# Mutating a minibinder against NifW

The target is the nitrogen fixation protein NifW from Alteromonadales.

Target sequence: MSGLTIEQQLAEMKSVEELMLFFDISCESDFIKQHGSALIKRFSGNILIKKPIDWFDYRRCLKNAYCRIQRSLLPAGQRSACRGCTSCERR

Starting minibinder: SPDEITIDDLARALADFRRMVREGSPKAQAMMEALVLDFEDKAAEVGDEAARREIEALLKRIRDDSGLSFEERAELFQRALDILLRVN

Predicted complex (target, then binder):
Amino acid sequence: MSGLTIEQQLAEMKSVEELMLFFDISCESDFIKQHGSALIKRFSGNILIKKPIDWFDYRRCLKNAYCRIQRSLLPAGQRSACRGCTSCERR
Amino acid sequence: SPDEITIDDLARALADFRRMVREGSPKAQAMMEALVLDFEDKAAEVGDEAARREIEALLKRIRDDSGLSFEERAELFQRALDILLRVN
């Protein structure tokens, strides 16, 4: 498609919606509106820690960031490895 | 799950943070913030309530005490890691 590296393609993205689409992660616009900044912060941190090298590695970093935020929205007593949180792991 | 951060991942990330601090890397602040988030997530999985509260108190100091150097924050992260290792 483009001759750009993943890092270069990420640098050219103008929105969180574009980012989620690029990595094929379904996400409601209301989530992005409310949590987009937190999502980018966690994604960036995951990149620093996991040092992804290809599209699949980066997708895992972004998916993890997304799932972590969804889990943090659950009541505190349900944030441990609860069965209802498995939707993030089905892909 | 392959997507979950492990305690070994935290140990390696903390070593990276210490290296960033020694080298004066501009990434040190972002790395510290990423570590706080991942330690918080790991602490939430701890069943031992006293251990979980101790880890959370360490992380609160890391976030809130503006007088701590990055080296001092690394020591607090190490204490949190040691607790995680003991209860797992």

All structures and outcomes here were predicted by a model, and none has been tested experimentally.

Mutant 1. Changing the binder's glutamate 33 to leucine and leucine 37 to tyrosine, both in helix 2, was predicted to be strongly deleterious. In the starting design, Glu33 formed a salt bridge with the target's Lys41, and Leu37 lay against its Arg42. The mutant could not be placed reliably on NifW. Losing the charge pair or crowding Arg42 with a large ring could each have been responsible.

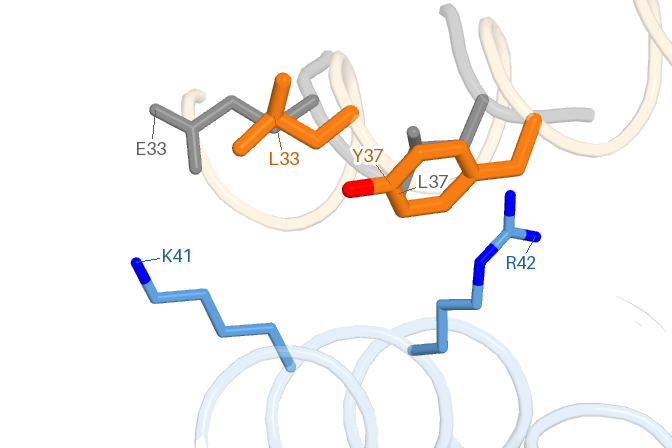
The mutations glutamate 33 to leucine and leucine 37 to tyrosine near the target's Lys41 and Arg42, with old side chains gray, new ones orange and target residues blue. Only one of the repeated predictions is pictured each time, with dashes for its possible hydrogen bonds; the text follows the consensus of the predictions, so the two can differ.

Mutant 2. With aspartate 9 to asparagine, leucine 37 to valine and aspartate 41 to serine, predicted binding was much weaker. Asp9 in helix 1 had paired with the target's Lys50, and Asp41 in helix 2 with its Arg42 and Arg68. No trustworthy complex emerged. Removing acids from a positively charged interface is a plausible cause, although the shorter side chain at 37 may have contributed.

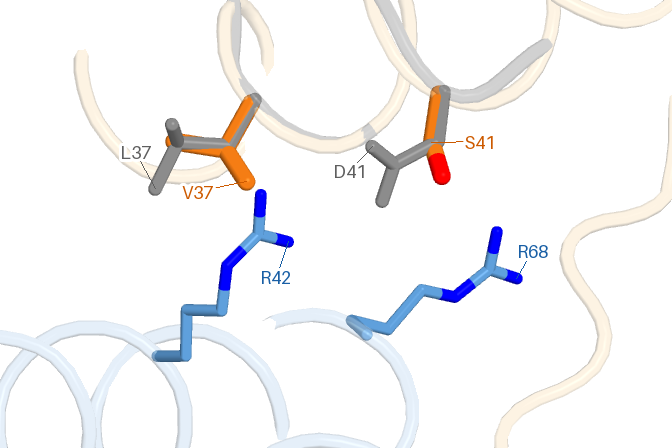
Aspartate 41 to serine and leucine 37 to valine, laid onto the earlier pose beside the target's Arg42 and Arg68.

Mutant 3. Leucine 37 to serine together with aspartate 41 to asparagine ranked lower than the starting design. Ser37 only grazed the target's Arg42. Asn41 still rested against Arg68 but, being uncharged, could not keep the salt bridges. New contacts from the binder's Glu4 to the target's Lys50 and from Ile5 to Ile49 apparently did not compensate.

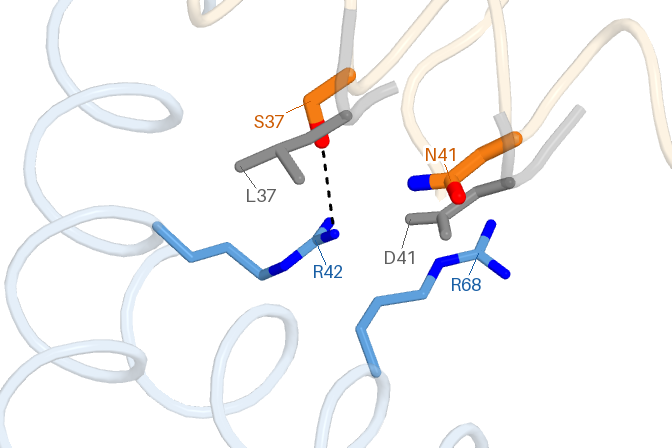
Aspartate 41 to asparagine and leucine 37 to serine, with the target's Arg42 and Arg68.

Mutant 4. Valine 21 to isoleucine in helix 1, combined with serine 66 to proline in a loop, was predicted to be beneficial. Neither position consistently touched NifW before or after, so the contacts do not explain the gain. Proline can stiffen a loop, but its effect was not isolated. Both mutations were carried forward in the best design so far.

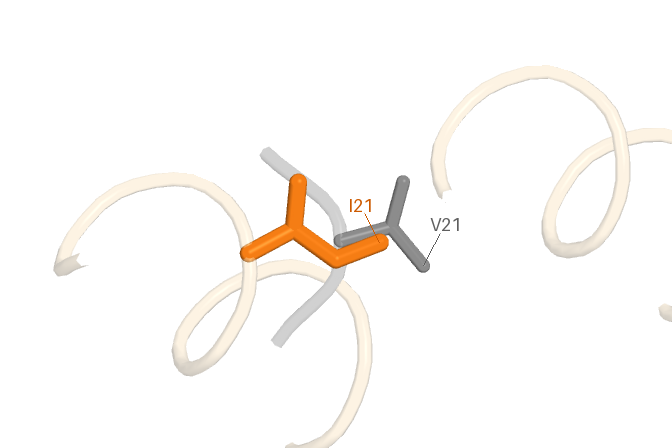
Valine 21 to isoleucine, with no target residue near enough to draw.

Mutant 5. The calculation disfavored aspartate 16 to glutamine, in helix 1, relative to the best design so far. Asp16 had formed a salt bridge with Lys51 in a target loop, whereas Gln16 hydrogen-bonded to the backbone of the target's Leu48. The binder moved, gaining some contacts, but Ile5 and Asp9 no longer lay against the target's Lys50, nor Asp41 against Arg68. The original charge pair may have helped hold the binder in position.

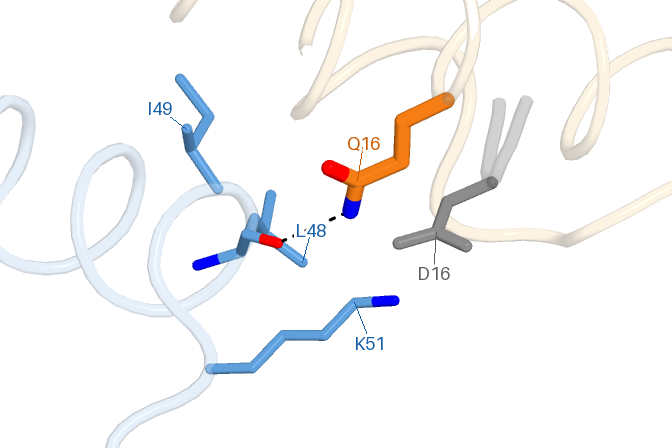
Aspartate 16 to glutamine, with the target's Leu48, Ile49 and Lys51.

Mutant 6. Serine 1 to alanine plus aspartate 16 to glutamate was predicted to weaken binding greatly. At the binder's N-terminus, a faint contact with the target's Arg90 disappeared. Glu16 kept the negative charge but hardly met Lys51, and the binder's Ile5 and Asp9 again lost their packing against Lys50. This suggests that length matters as well as charge at 16, though the terminal mutation cannot be excluded.

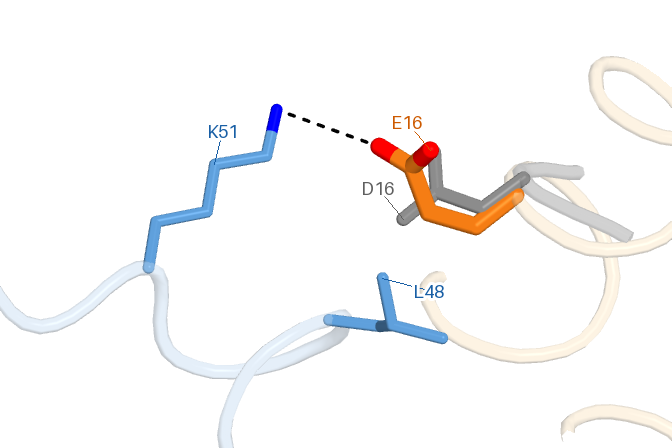
Aspartate 16 to glutamate near the target's Leu48 and Lys51, with the old binder laid onto the new pose.

Mutant 7. Alanine 34 to glutamine and aspartate 41 to tryptophan, both in helix 2, together ranked far lower. Ala34 had sat against the target's Gly45, where close helix packing probably leaves little room for glutamine. Tryptophan put an uncharged ring where an acid had engaged Arg42 and Arg68. The binding mode became uncertain, and either mutation could account for that.

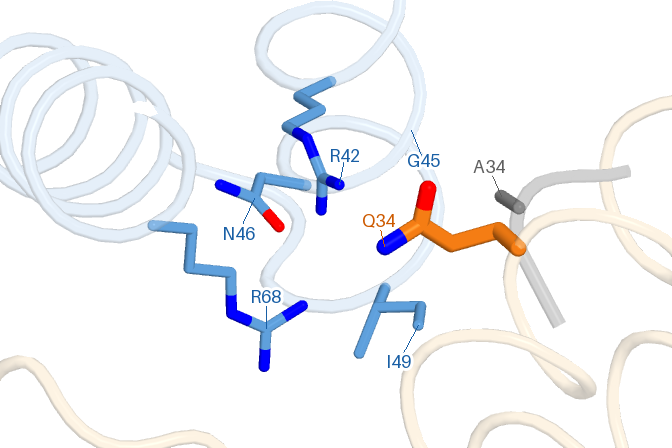
Alanine 34 to glutamine, with the target's Arg42, Gly45, Asn46, Ile49 and Arg68.

Mutant 8. Alanine 30 to leucine, in helix 2, was predicted to be neutral. Alanine had just brushed the target's Leu48, while leucine settled against both Ser44 and Leu48. There was evidently room for a larger side chain, but the added contact brought no clear benefit, and the mutation was not kept.

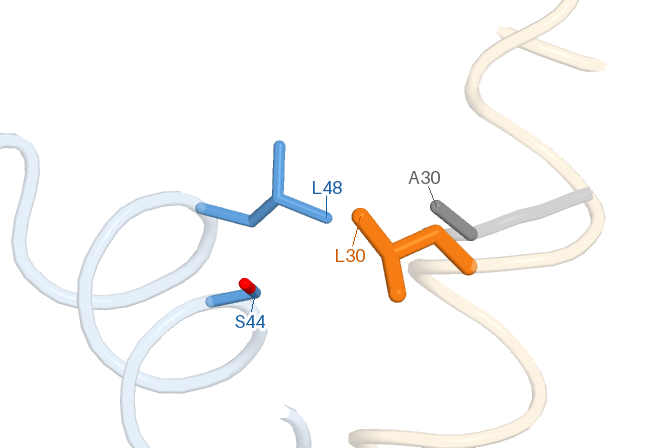
Alanine 30 to leucine, with the target's Ser44 and Leu48.

Mutant 9. The combination of isoleucine 21 to valine, alanine 30 to glycine and alanine 44 to glutamate was favored by the calculation. Restored Val21 stayed out of the interface, and Gly30 remained in marginal contact with the target's Leu48. Glu44 in helix 2 formed a salt bridge with the target's Arg79, where alanine had made no lasting contact. That is the likeliest source of the gain, though it was not tested alone. This became the best design so far, retaining Pro66.

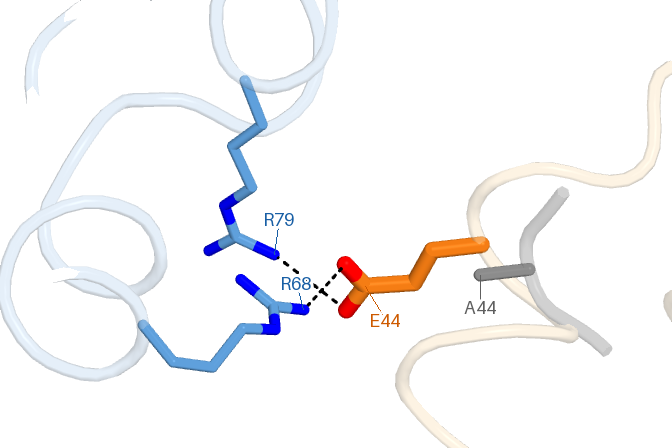
Alanine 44 to glutamate, with the target's Arg68 and Arg79.

Mutant 10. Predicted binding was far weaker with aspartate 3 to lysine, in the N-terminal loop. Asp3 had made a salt bridge with the target's Arg60 and a backbone hydrogen bond to Asn64. Lys3 held neither, and despite gains elsewhere, its neighbors Glu4 and Ile5 lost their hold on the target's Ile49 and Lys50 patch. Charge repulsion probably dislodged the loop.

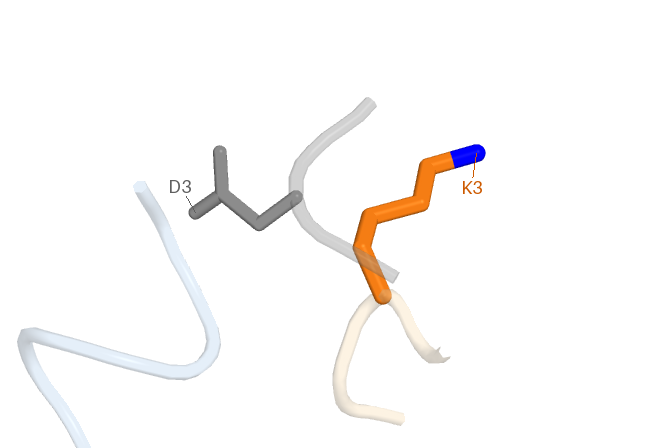
Aspartate 3 to lysine, with the old binder laid onto the new pose and no target residue near enough to draw.

Mutant 11. Glutamate 44 to tryptophan was predicted to be highly deleterious. The ring lay against the target's Ala76 and Arg79, but the salt bridge to Arg79 was gone. Since earlier designs had managed with alanine here, the large drop may reflect awkward bulk as well as the lost charge.

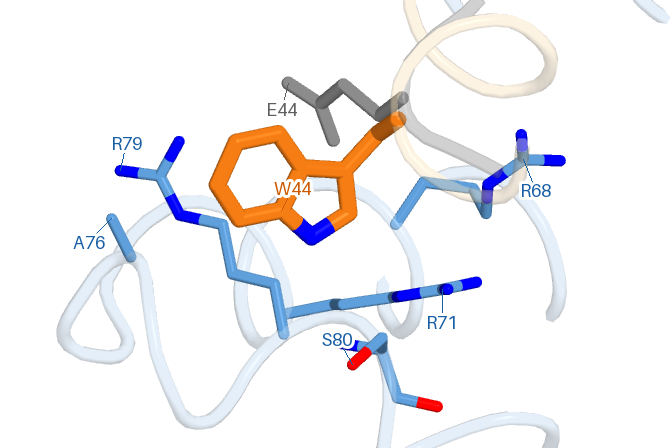
Glutamate 44 to tryptophan, with the target's Arg68, Arg71, Ala76, Arg79 and Ser80.

Mutant 12. Glutamate 33 to arginine was predicted to weaken binding. Glu33 had both rested against and paired with the target's Lys41, while Arg33 found no lasting partner, as might be expected of one positive side chain facing another. As a single mutation, it supports a preference for an acid at this position.

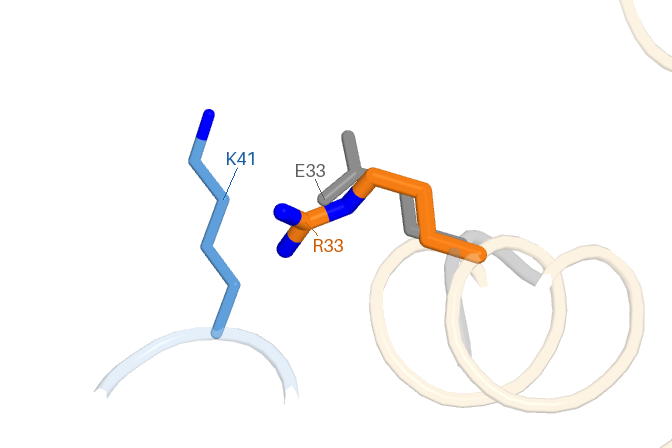
Glutamate 33 to arginine, with the target's Lys41.

Mutant 13. Pairing aspartate 16 to arginine with aspartate 41 to glutamate was heavily disfavored by the calculation. The model could not settle on a convincing complex. Arg16 brought a positive charge to the position that had paired with the target's Lys51, and Glu41 lengthened the acid that had served Arg42 and Arg68. The charge reversal looks more disruptive, but the effects cannot be separated.

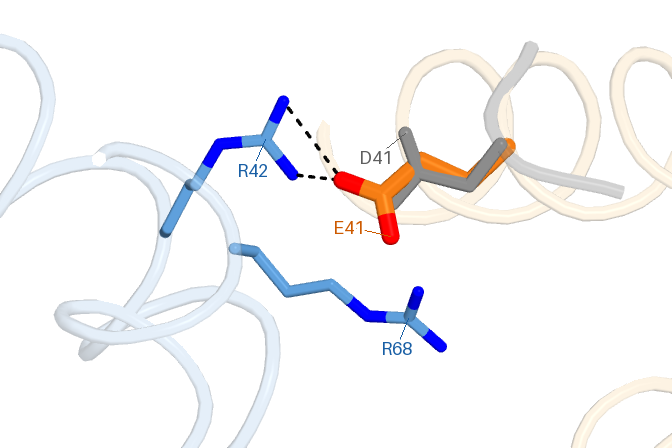
Aspartate 41 to glutamate, with the target's Arg42 and Arg68.

Mutant 14. Isoleucine 5 to serine, in the N-terminal loop, ranked lower than the best design so far. Ile5 had nestled against the target's Ile49 and Lys50. Small, polar serine lost those contacts, and Glu4 lost its backbone hydrogen bond to Lys50. The binder's Met31 and Ala34 picked up contacts with Ile49, but these seemingly could not replace the loop's hydrophobic anchor.

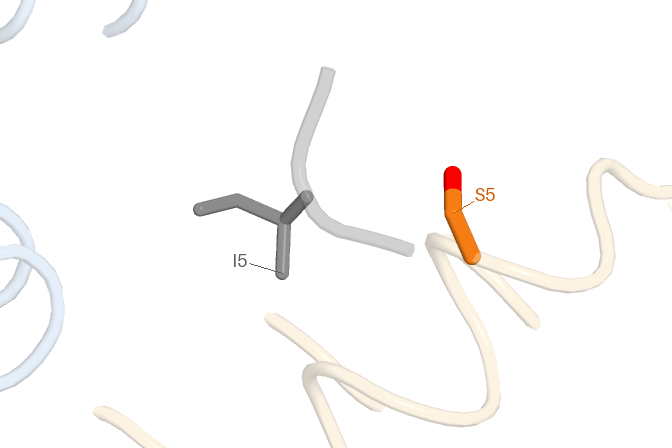
Isoleucine 5 to serine, with the old binder laid onto the new pose and no target residue near enough to draw.

Mutant 15. Proline 2 to aspartate, aspartate 3 to glutamate and leucine 37 to aspartate together made predicted binding much weaker. Asp2 lost proline's light touch on the target's Lys50, and Glu3 kept the Arg60 salt bridge but not the hydrogen bond to Asn64. Asp37 exchanged leucine's packing against Lys41 and Arg42 for salt bridges to Arg42 and Arg68. The binder was repositioned, separating Ile5 from the target's Ile49 and breaking Asp9's salt bridge with Lys50. New charge pairs apparently did not repay that disruption.

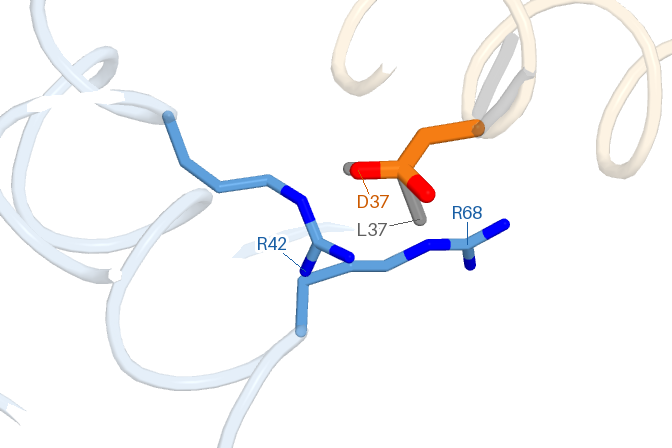
Leucine 37 to aspartate near the target's Arg42 and Arg68, with the old binder laid onto the new pose.

Mutant 16. Aspartate 38 to asparagine, in helix 2, was predicted to strengthen binding. Asp38 had only skimmed the target's Arg42, Asn46 and Ile49, whereas Asn38 sat against Ile49. A neutral amide is probably easier than a charge to accommodate beside that hydrophobic residue. The binder's Ala34 also reached Ile49, and Glu45 gained a salt bridge with Arg68, although Asp3's packing against Arg60 and Glu4's hydrogen bond to Lys50 were lost. The mutation was kept.

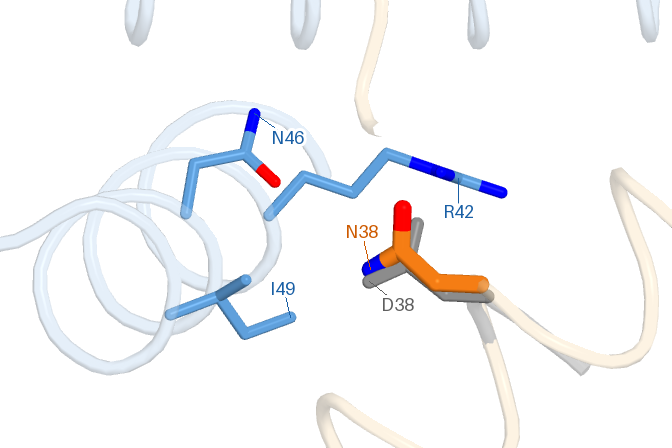
Aspartate 38 to asparagine, with the target's Arg42, Asn46 and Ile49.

Mutant 16 was the best design overall, ranking far higher than the start, with a confidently predicted interface. It carried alanine 30 to glycine, aspartate 38 to asparagine, alanine 44 to glutamate and serine 66 to proline.

Final sequence: SPDEITIDDLARALADFRRMVREGSPKAQGMMEALVLNFEDKAEEVGDEAARREIEALLKRIRDDPGLSFEERAELFQRALDILLRVN

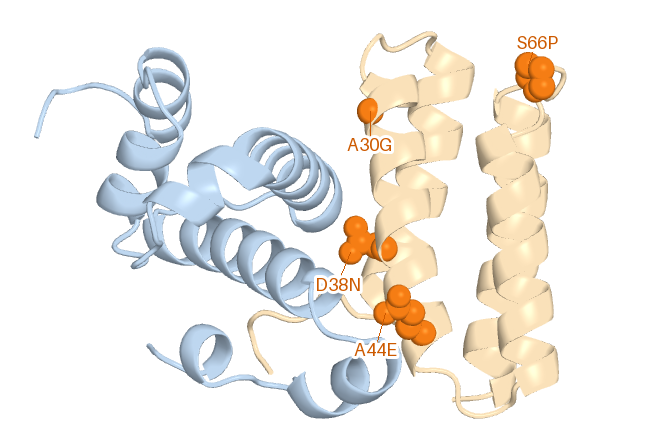
The final complex, with the target pale blue, the binder pale orange and side chains that differ from the start as orange spheres.

Against NifW, the predictions favor well-placed acids facing its lysines and arginines. Single mutations supported the binder's Asp3 near the target's Lys63 and Asn64, Asp16 opposite Lys51, Glu33 opposite Lys41, and Glu44 opposite Arg79. Asp9 paired with Lys50 and Asp41 with Arg42 and Arg68, but both were only mutated in combinations. Glu4 and Glu45 added salt bridges to Arg68 in the final model.

Around the target's Leu48 and Ile49, the predictions favor uncharged side chains, notably hydrophobic Ile5 and neutral Asn38, with Ala13 and Met31 also making contact. Small Ala34 against Gly45 and Leu37 against Arg42 look worth keeping, though neither was tested alone. The calculations argue against positive charges at binder positions 3 and 33, replacing the short acid at 16, a bulky ring at 44, and extra contacts that come at the cost of displacing the binder.